Side chains at the interface of a minibinder and a hydrolase-like protein

The target is the L-2-amino-thiazoline-4-carboxylic acid hydrolase-like protein from Kineothrix alysoides. Its site is a mostly helical surface where hydrophobic side chains lie among lysines and arginines.

Target sequence: MQAGERLLTMISSVDDRGNTAIRQHLNQNLLPMISCYQVMQENGVPKDEARTFIVGVMHAHVQKAGRIFQRLSRLPFFYSLFCALCQKVMDRNYPNIGWDVHWLQKDEEKIAFDCRACVYRDTTALFGCPELCQHFCENDVLVYGTLRPKVSFIRTKTLAAGDDYCDFRFLNGKKYQ

The starting minibinder has 71 residues and three helices: GISLKDIALMVRVAAKSKGKRETLAVFEDVYEQARYEPATTPEGEVEMKRGLKELLEVLEEEMEKLRRELA

Co-folded model of the target and the binder:
């Protein structure tokens, strides 16, 4: 089975909600991983082995970005830079039609928002592989976890785990010891 | 969460800050890390490759500007 043929079919049929950012998440991350995961199982790879392989590929990509971001976090004013740009970046990459973002705080003490929807949860459920969603959520930990002590990322609830929302918190290391 | 494109945006904004010598040193570290990431990337890493190219180009531009300002 060719994952590429399956991927092209998925791309042509999946609803991107008329949104360029959602289309990028679907076409460049979600659908490639899902199609590969499905084809592996259809070719007799046990589910746990297919999942482990997909998780390995997914996390390797994110860890590269994490290592780069960690180096940038050495800037002495990094929290202020991160705080100044975070909402613009979130609005561009995670539009409300896909993630239903509720901003709670954005100042020199912390950044706090909740996501009450998630394209990753919706899409993995749609294709019968909800067990993959948690691994996409782990990507956030792999990237933002590199930013300590300047920025402490905390998330205690996820939609993937069955909570009502994902609770994103980024604490300024200079204010929280 | 954050993409290499977002990191490039952060680089452009950071380049305008005070402390240009310290900023240049950090940019040099980021550049070395980004340039020497392992070449063996999975076939499905098209966005990663594009993002790395863009980030390296932005770093080269901003480091050149800072070097001229500090000369």
């Amino acid at each position: 089975m060719q994952a590429g043929e399956r991927l092209l079919t998925m791309i042509s049929s999946v609803d991107d909600r008329g949104n360029t950012a959602i289309r990028q998440h679907l076409n460049q991350n979600l659908l490639p991983m899902i199609s590969c995961y499905q084809v592996m199982q259809e070719n007799g790879v046990p589910k746990d082995e297919a999942r482990t392989f997909i998780v390995g590929v997914m996390h390797a990509h994110v860890q590269k970005a994490g290592r780069i971001f960690q180096r940038l976090s050495r800037l002495p004013f990094f929290y202020s830079l991160f705080c100044a740009l975070c909402q613009k970046v979130m609005d561009r990459n995670y539009p409300n039609i896909g993630w239903d973002v509720h901003w709670l705080q954005k100042d020199e003490e912390k950044i706090a928002f909740d996501c009450r929807a998630c394209v990753y949860r919706d899409t993995t459920a749609l294709f019968g592989c909800p067990e993959l969603c948690q691994h996409f959520c782990e990507n956030d930990v792999l990237v933002y976890g590199t930013l300590r002590p300047k920025v402490s990322f905390i998330r205690t609830k996820t939609l993937a785990a069955g909570d009502d929302y994902c609770d994103f918190r980024f604490l300024n290391g200079k204010k929280y010891q | 969460g954050i993409s290499l494109k977002d990191i490039a945006l952060m680089v452009r904004v950071a380049a305008k800050s005070k402390g240009k010598r310290e900023t240049l040193a950090v940019f040099e570290d980021v550049y070395e890390q980004a340039r020497y990431e392992p070449a063996t990337t999975p076939e499905g890493e098209v966005e990663m490759k594009r993002g790395l190219k863009e980030l390296l180009e932005v770093l080269e531009e901003e480091m050149e500007k800072l070097r001229r300002e500090l000369a």

All structures and binding outcomes here are computed predictions, not measurements. Each round edits the reference, meaning the best design so far. Edited residues belong to the binder, and the partners they contact belong to the target.

Round 1. What does alanine in place of Val26, in helix 2, do?

Result: Predicted affinity decreases sharply. Valine rests against target Leu72, Arg74 and Leu75, whereas alanine meets Phe77 in a shifted pose that loses hydrogen bonds to target Asn93 and Tyr94. Valine's bulk probably helps seat the binder.

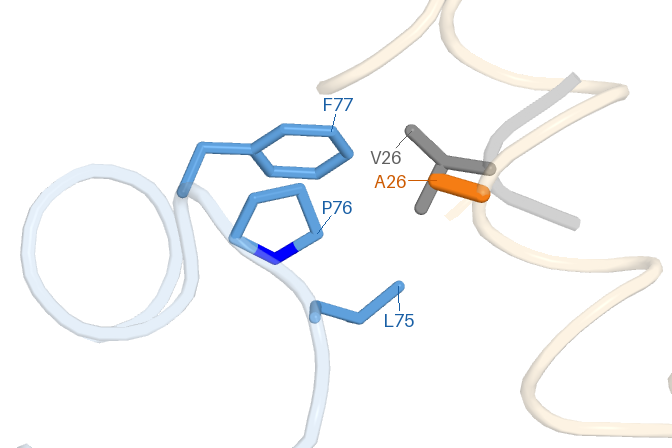
Alanine (orange) in place of Val26 (gray, overlaid on the new pose), with target Leu75, Pro76 and Phe77 in blue. Here and below, any dashes link polar atoms that lie close in one sampled model; some don't hold up in repeat predictions, and the text doesn't count them.

Round 2. What about glutamate in place of both Asp6 and Val30, alanine in place of Glu37 and glutamine in place of Glu47?

Result: This is a far poorer predicted binder, with no reliable pose. Charge at the hydrophobic Val30 contact could be responsible, as could losing Glu37's salt bridge to target Arg67, but the edits cannot be separated.

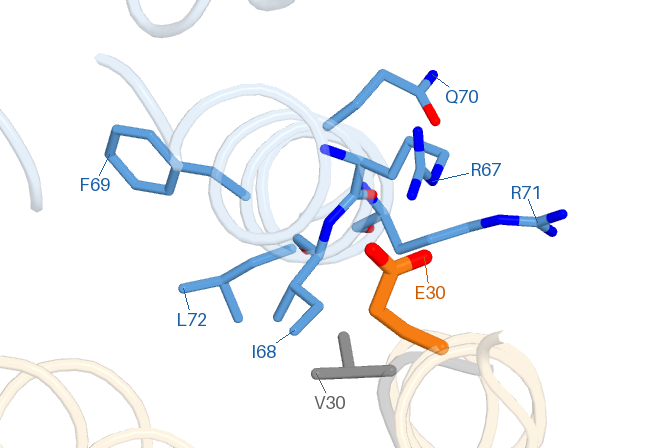
Glutamate in place of Val30, overlaid on the reference pose near target Ile68, Arg71 and Leu72.

Round 3. How do isoleucine in place of both Val26 and Pro42, tyrosine in place of Glu37 and asparagine in place of Leu52 fare?

Result: They come out far behind in the prediction, and the binder's placement is uncertain. Tyrosine cannot keep the salt bridge to target Arg67, and polar asparagine may unsettle helix 3, though any of the edits could contribute.

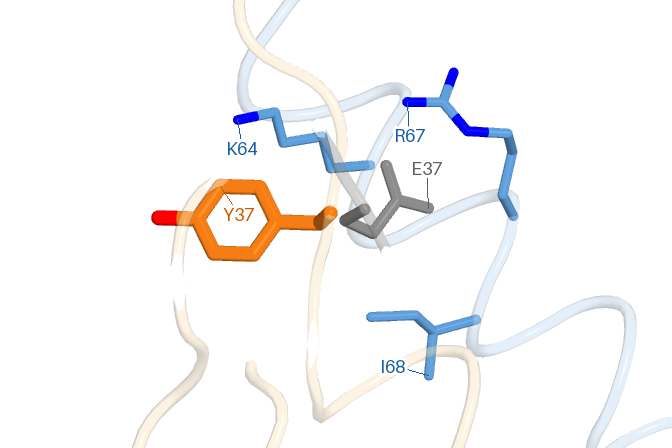
Tyrosine in place of Glu37, overlaid on the reference pose near target Lys64, Arg67 and Ile68.

Round 4. What follows from histidine in place of Ile7, in helix 1?

Result: The edit is predicted to weaken binding greatly. Histidine keeps isoleucine's contacts with target Ile68 and Phe69 and adds Leu72, but its polar ring probably suits this oily patch poorly.

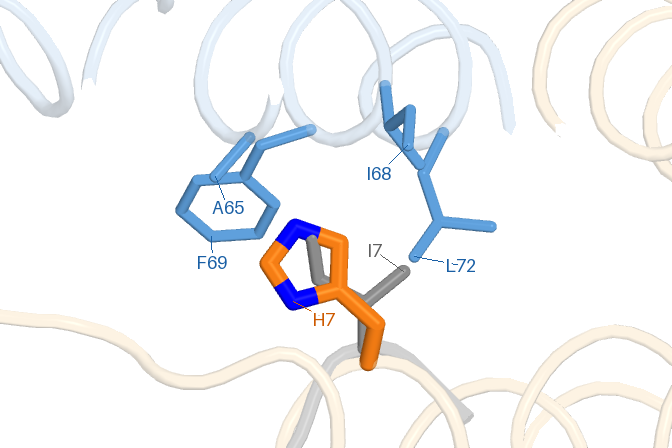
Histidine in place of Ile7, with target Ile68, Phe69 and Leu72.

Round 5. What does tyrosine in place of Gly1, at the N-terminus, do?

Result: Predicted affinity is about the same, so glycine stays. Tyrosine keeps the backbone hydrogen bonds to target Tyr94 and Asp140 and reaches Val62, Asn139, Val143 and Tyr144, without evident benefit.

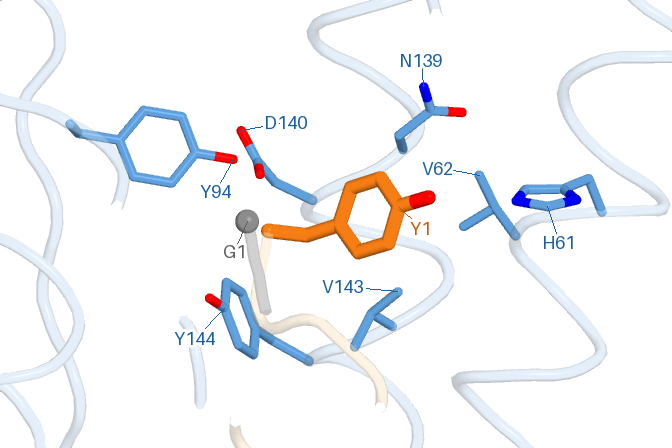
Tyrosine in place of Gly1, with target Val62, Tyr94, Asp140 and Tyr144.

Round 6. What about arginine in place of Gly19, in the loop after helix 1?

Result: Predicted affinity increases, and this becomes the reference. Glycine has no steady partner, while arginine lies against target Pro76. Its long aliphatic stem may extend the interface over the proline ring.

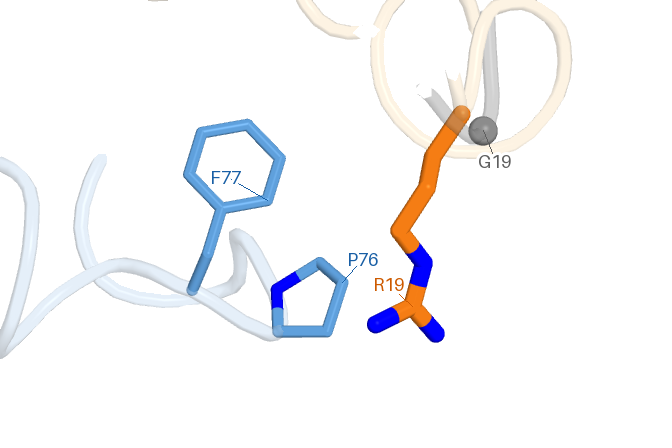
Arginine in place of Gly19, with target Pro76 and Phe77.

Round 7. How do methionine in place of Ile2, tyrosine in place of Ile7, arginine in place of Asp29 and phenylalanine in place of Leu55 fare?

Result: The set is predicted to weaken binding severely, and no trustworthy pose emerges. The larger rings may crowd target Ile68, and arginine puts a like charge where aspartate pairs with target Arg74. Neither explanation is isolated.

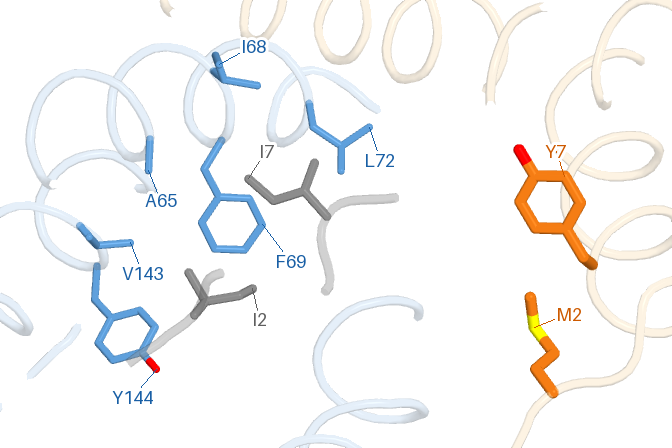
Methionine in place of Ile2 and tyrosine in place of Ile7, overlaid on the reference pose near target Ile68, Phe69 and Tyr144.

Round 8. What follows from valine in place of Thr23, in helix 2?

Result: The prediction is roughly level, and threonine stays. Similar in shape but nonpolar, valine keeps the contact with target Leu75 and adds Phe77, while binder Gly1 loses its hydrogen bond to target Asp140.

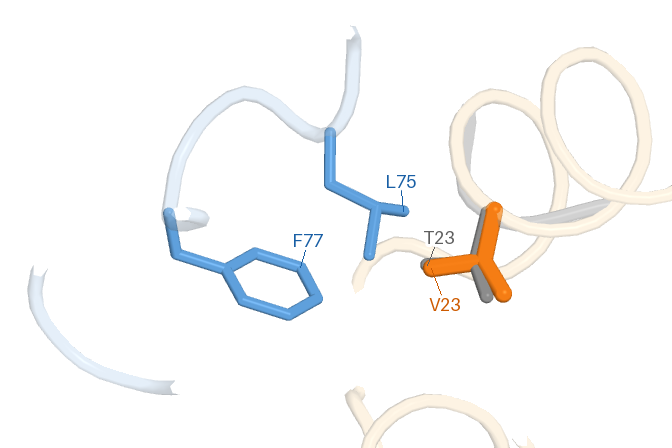
Valine in place of Thr23, with target Leu75 and Phe77.

Round 9. What does serine in place of Asp29, in helix 2, do?

Result: Predicted affinity hardly moves, so the reference stands. The salt bridge to target Arg74 gives way to hydrogen bonds with Arg71 and Arg74, suggesting that a neutral polar group suffices.

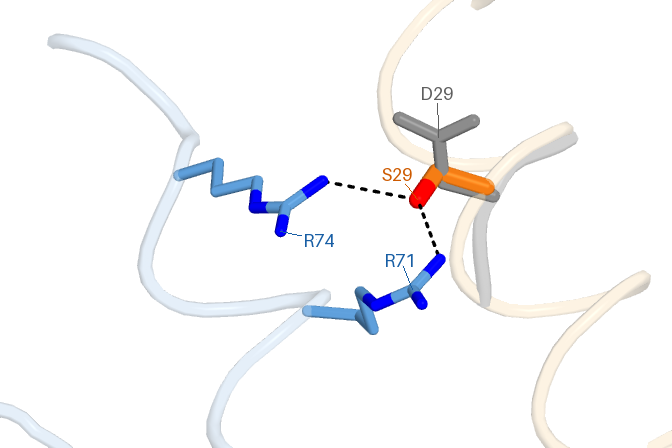
Serine in place of Asp29, with target Arg71 and Arg74.

Round 10. What about alanine in place of the neighbouring Val30?

Result: It gives a poorer predicted binder. Alanine still touches target Leu72 but loses Arg71, and binder Ile7 and Glu37 lose contact with target Ile68. Valine's branches appear to support the surrounding packing.

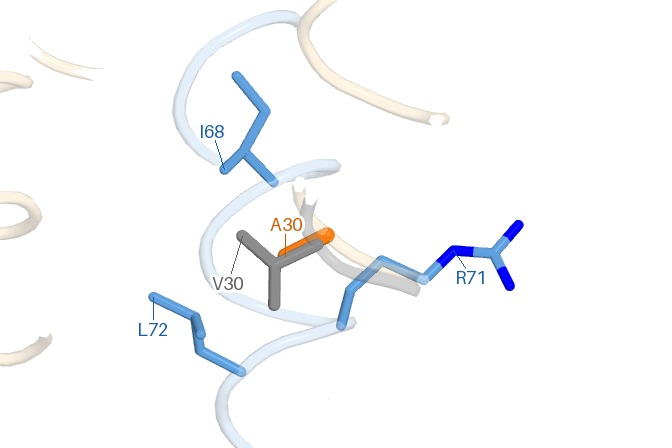
Alanine in place of Val30, with target Ile68, Arg71 and Leu72.

Round 11. How does leucine in place of Ala14, in helix 1, fare?

Result: Predicted affinity decreases steeply, and the binder cannot be placed with confidence. Alanine sits against target Phe77 and Leu81, in a space probably too tight for leucine.

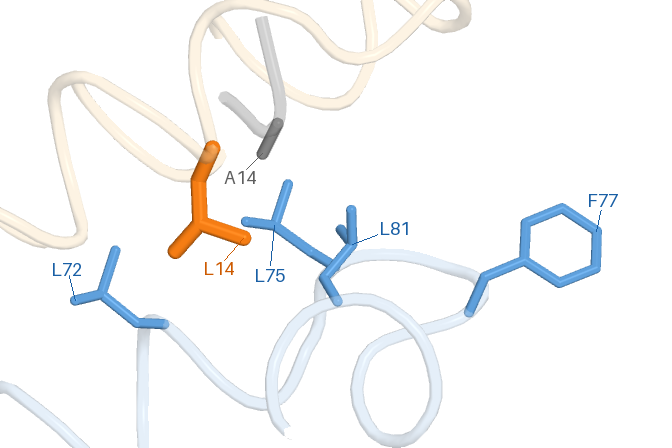
Leucine in place of Ala14, with target Leu72, Leu75, Phe77 and Leu81.

Round 12. What follows from tyrosine in place of Leu52, in helix 3?

Result: The edit is predicted to strengthen binding and joins the reference. Leucine only grazes target Ile68, whereas the larger ring settles against it, which may explain the gain. A backbone hydrogen bond to target Lys64 also moves from binder Pro38 to Thr40.

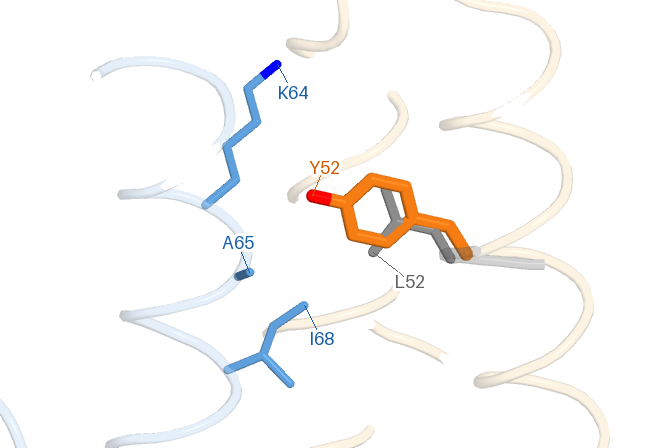
Tyrosine in place of Leu52, with target Lys64, Ala65 and Ile68.

Round 13. What does methionine in place of Gly1 do?

Result: Predicted binding is essentially unchanged, and glycine stays. Methionine reaches target Val62, Asn139 and Val143, keeping the backbone hydrogen bond to Tyr94 but losing that to Asp140. As with tyrosine here, added contact brings no clear advantage.

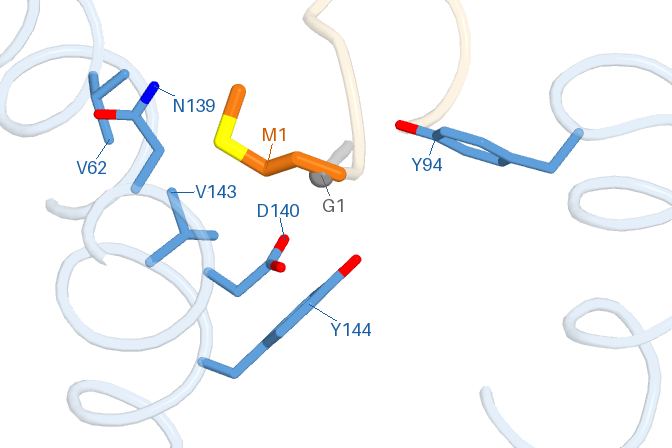
Methionine in place of Gly1, with target Val62, Tyr94, Asn139 and Val143.

Round 14. What about tyrosine in place of Leu9, in helix 1?

Result: The two come out about even in the prediction, so leucine stays. Both touch target Leu85, and tyrosine trades Lys88 for Val89, apparently an equal exchange.

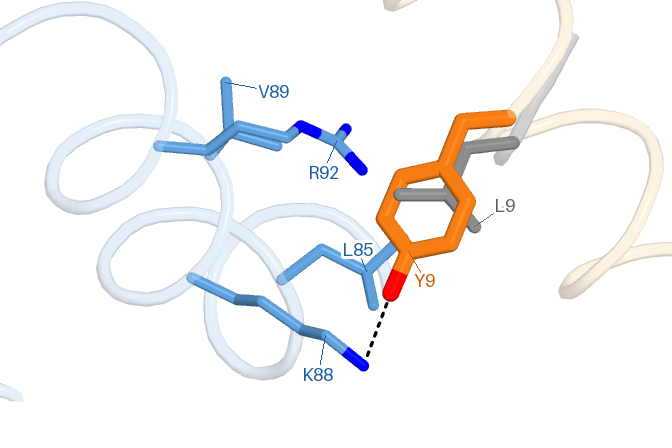
Tyrosine in place of Leu9, with target Leu85, Lys88 and Val89.

Round 15. How do lysine in place of Glu22, methionine in place of both Val26 and Glu47, and isoleucine in place of Thr41 fare?

Result: The variant falls far behind in the prediction. Met26 loses valine's contact with target Leu72, Lys22 draws back from target Pro76, and positions 41 and 47 remain marginal. Disturbed packing at 26 would fit round 1, but no single edit can be blamed.

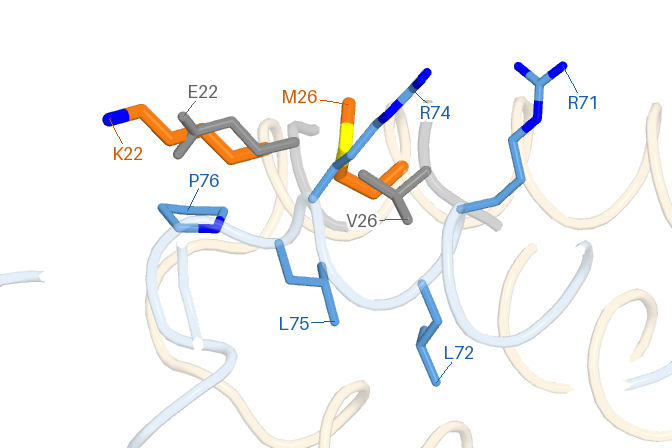
Methionine in place of Val26 and lysine in place of Glu22, with target Leu72, Arg74, Leu75 and Pro76.

Round 16. What follows from methionine in place of Gly1, leucine in place of Arg19, aspartate in place of Glu45 and leucine in place of Tyr52?

Result: Together they make a better predicted binder, which becomes the reference. Leu19 keeps target Pro76 and adds Phe77, both suitably hydrophobic. In the loop before helix 3, Asp45 hydrogen bonds to target His61, which glutamate simply leans against. Met1 repeats its round 13 contacts, and Leu52 again only skims target Ile68. Since Met1 alone changes little and Leu52 undoes an earlier gain, positions 19 and 45 are plausible contributors, though neither edit is tested alone.

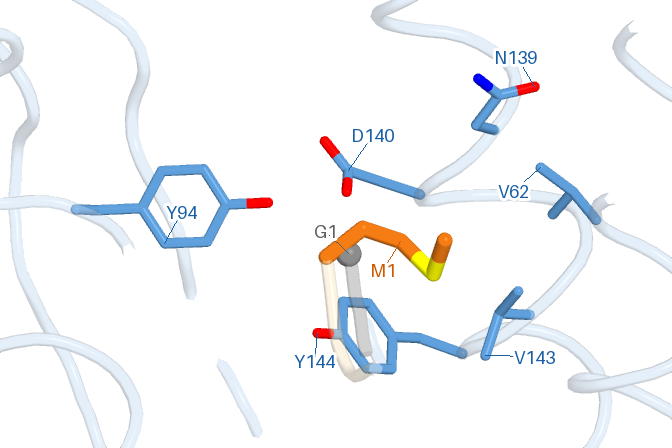
Methionine in place of Gly1, with target Val62, Asn139, Val143 and Tyr144.

Round 17. What does methionine in place of Ile2, before helix 1, do?

Result: Predicted affinity holds about steady, and isoleucine stays. Methionine keeps target Phe69 and the backbone hydrogen bond to Tyr144, while its side chain leaves Tyr144 for Phe82 and Val89. Either hydrophobic shape seems to fit.

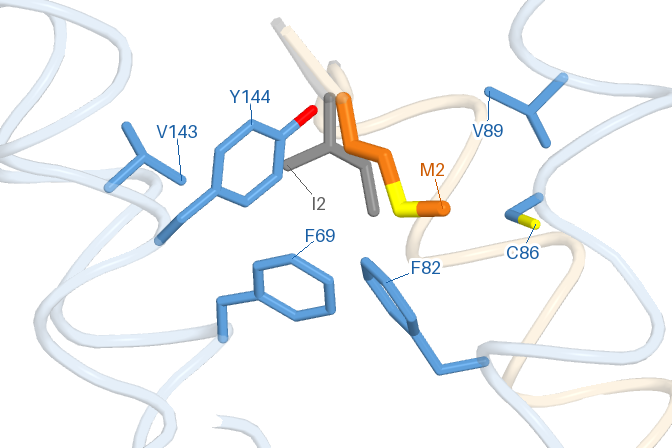
Methionine in place of Ile2, with target Phe69, Phe82, Val89 and Tyr144.

The best design comes from round 16 and is a far better predicted binder than the start. It carries methionine in place of Gly1, leucine in place of Gly19 and aspartate in place of Glu45.

Final sequence: MISLKDIALMVRVAAKSKLKRETLAVFEDVYEQARYEPATTPEGDVEMKRGLKELLEVLEEEMEKLRRELA

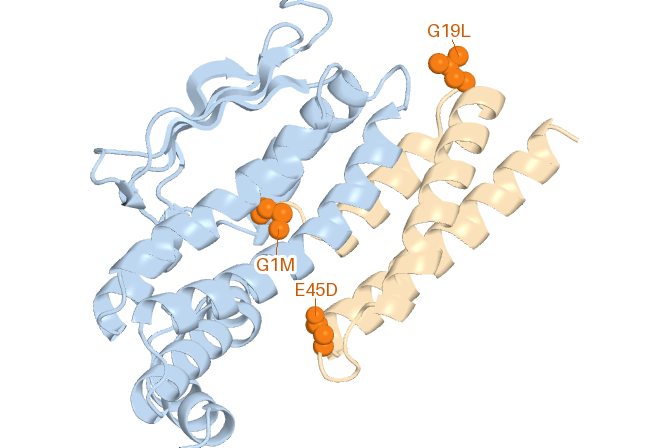
The final complex, with the target pale blue, the binder pale orange, and binder Met1, Leu19 and Asp45 as orange spheres.

For this target, the predictions favor a closely fitted hydrophobic face. Binder Ile7 covers target Ile68 and Phe69, valines at 26 and 30 meet target Leu72, and a small residue at 14 fits against target Phe77. Binder Met10 lies at the centre of this face, though no edit tests it. At the edge, the favored designs put leucine or arginine at 19, against target Pro76.

Around this face, the best design pairs binder Asp6 with target Arg92, Glu37 with target Lys64 and Arg67, and Asp45 with target His61, although their individual worth is untested. Binder positions 1, 2, 9, 23 and 29 tolerate the single edits tried. The predictions argue against shrinking Val26 or Val30, putting a bulky residue at 14, or placing a polar ring at 7.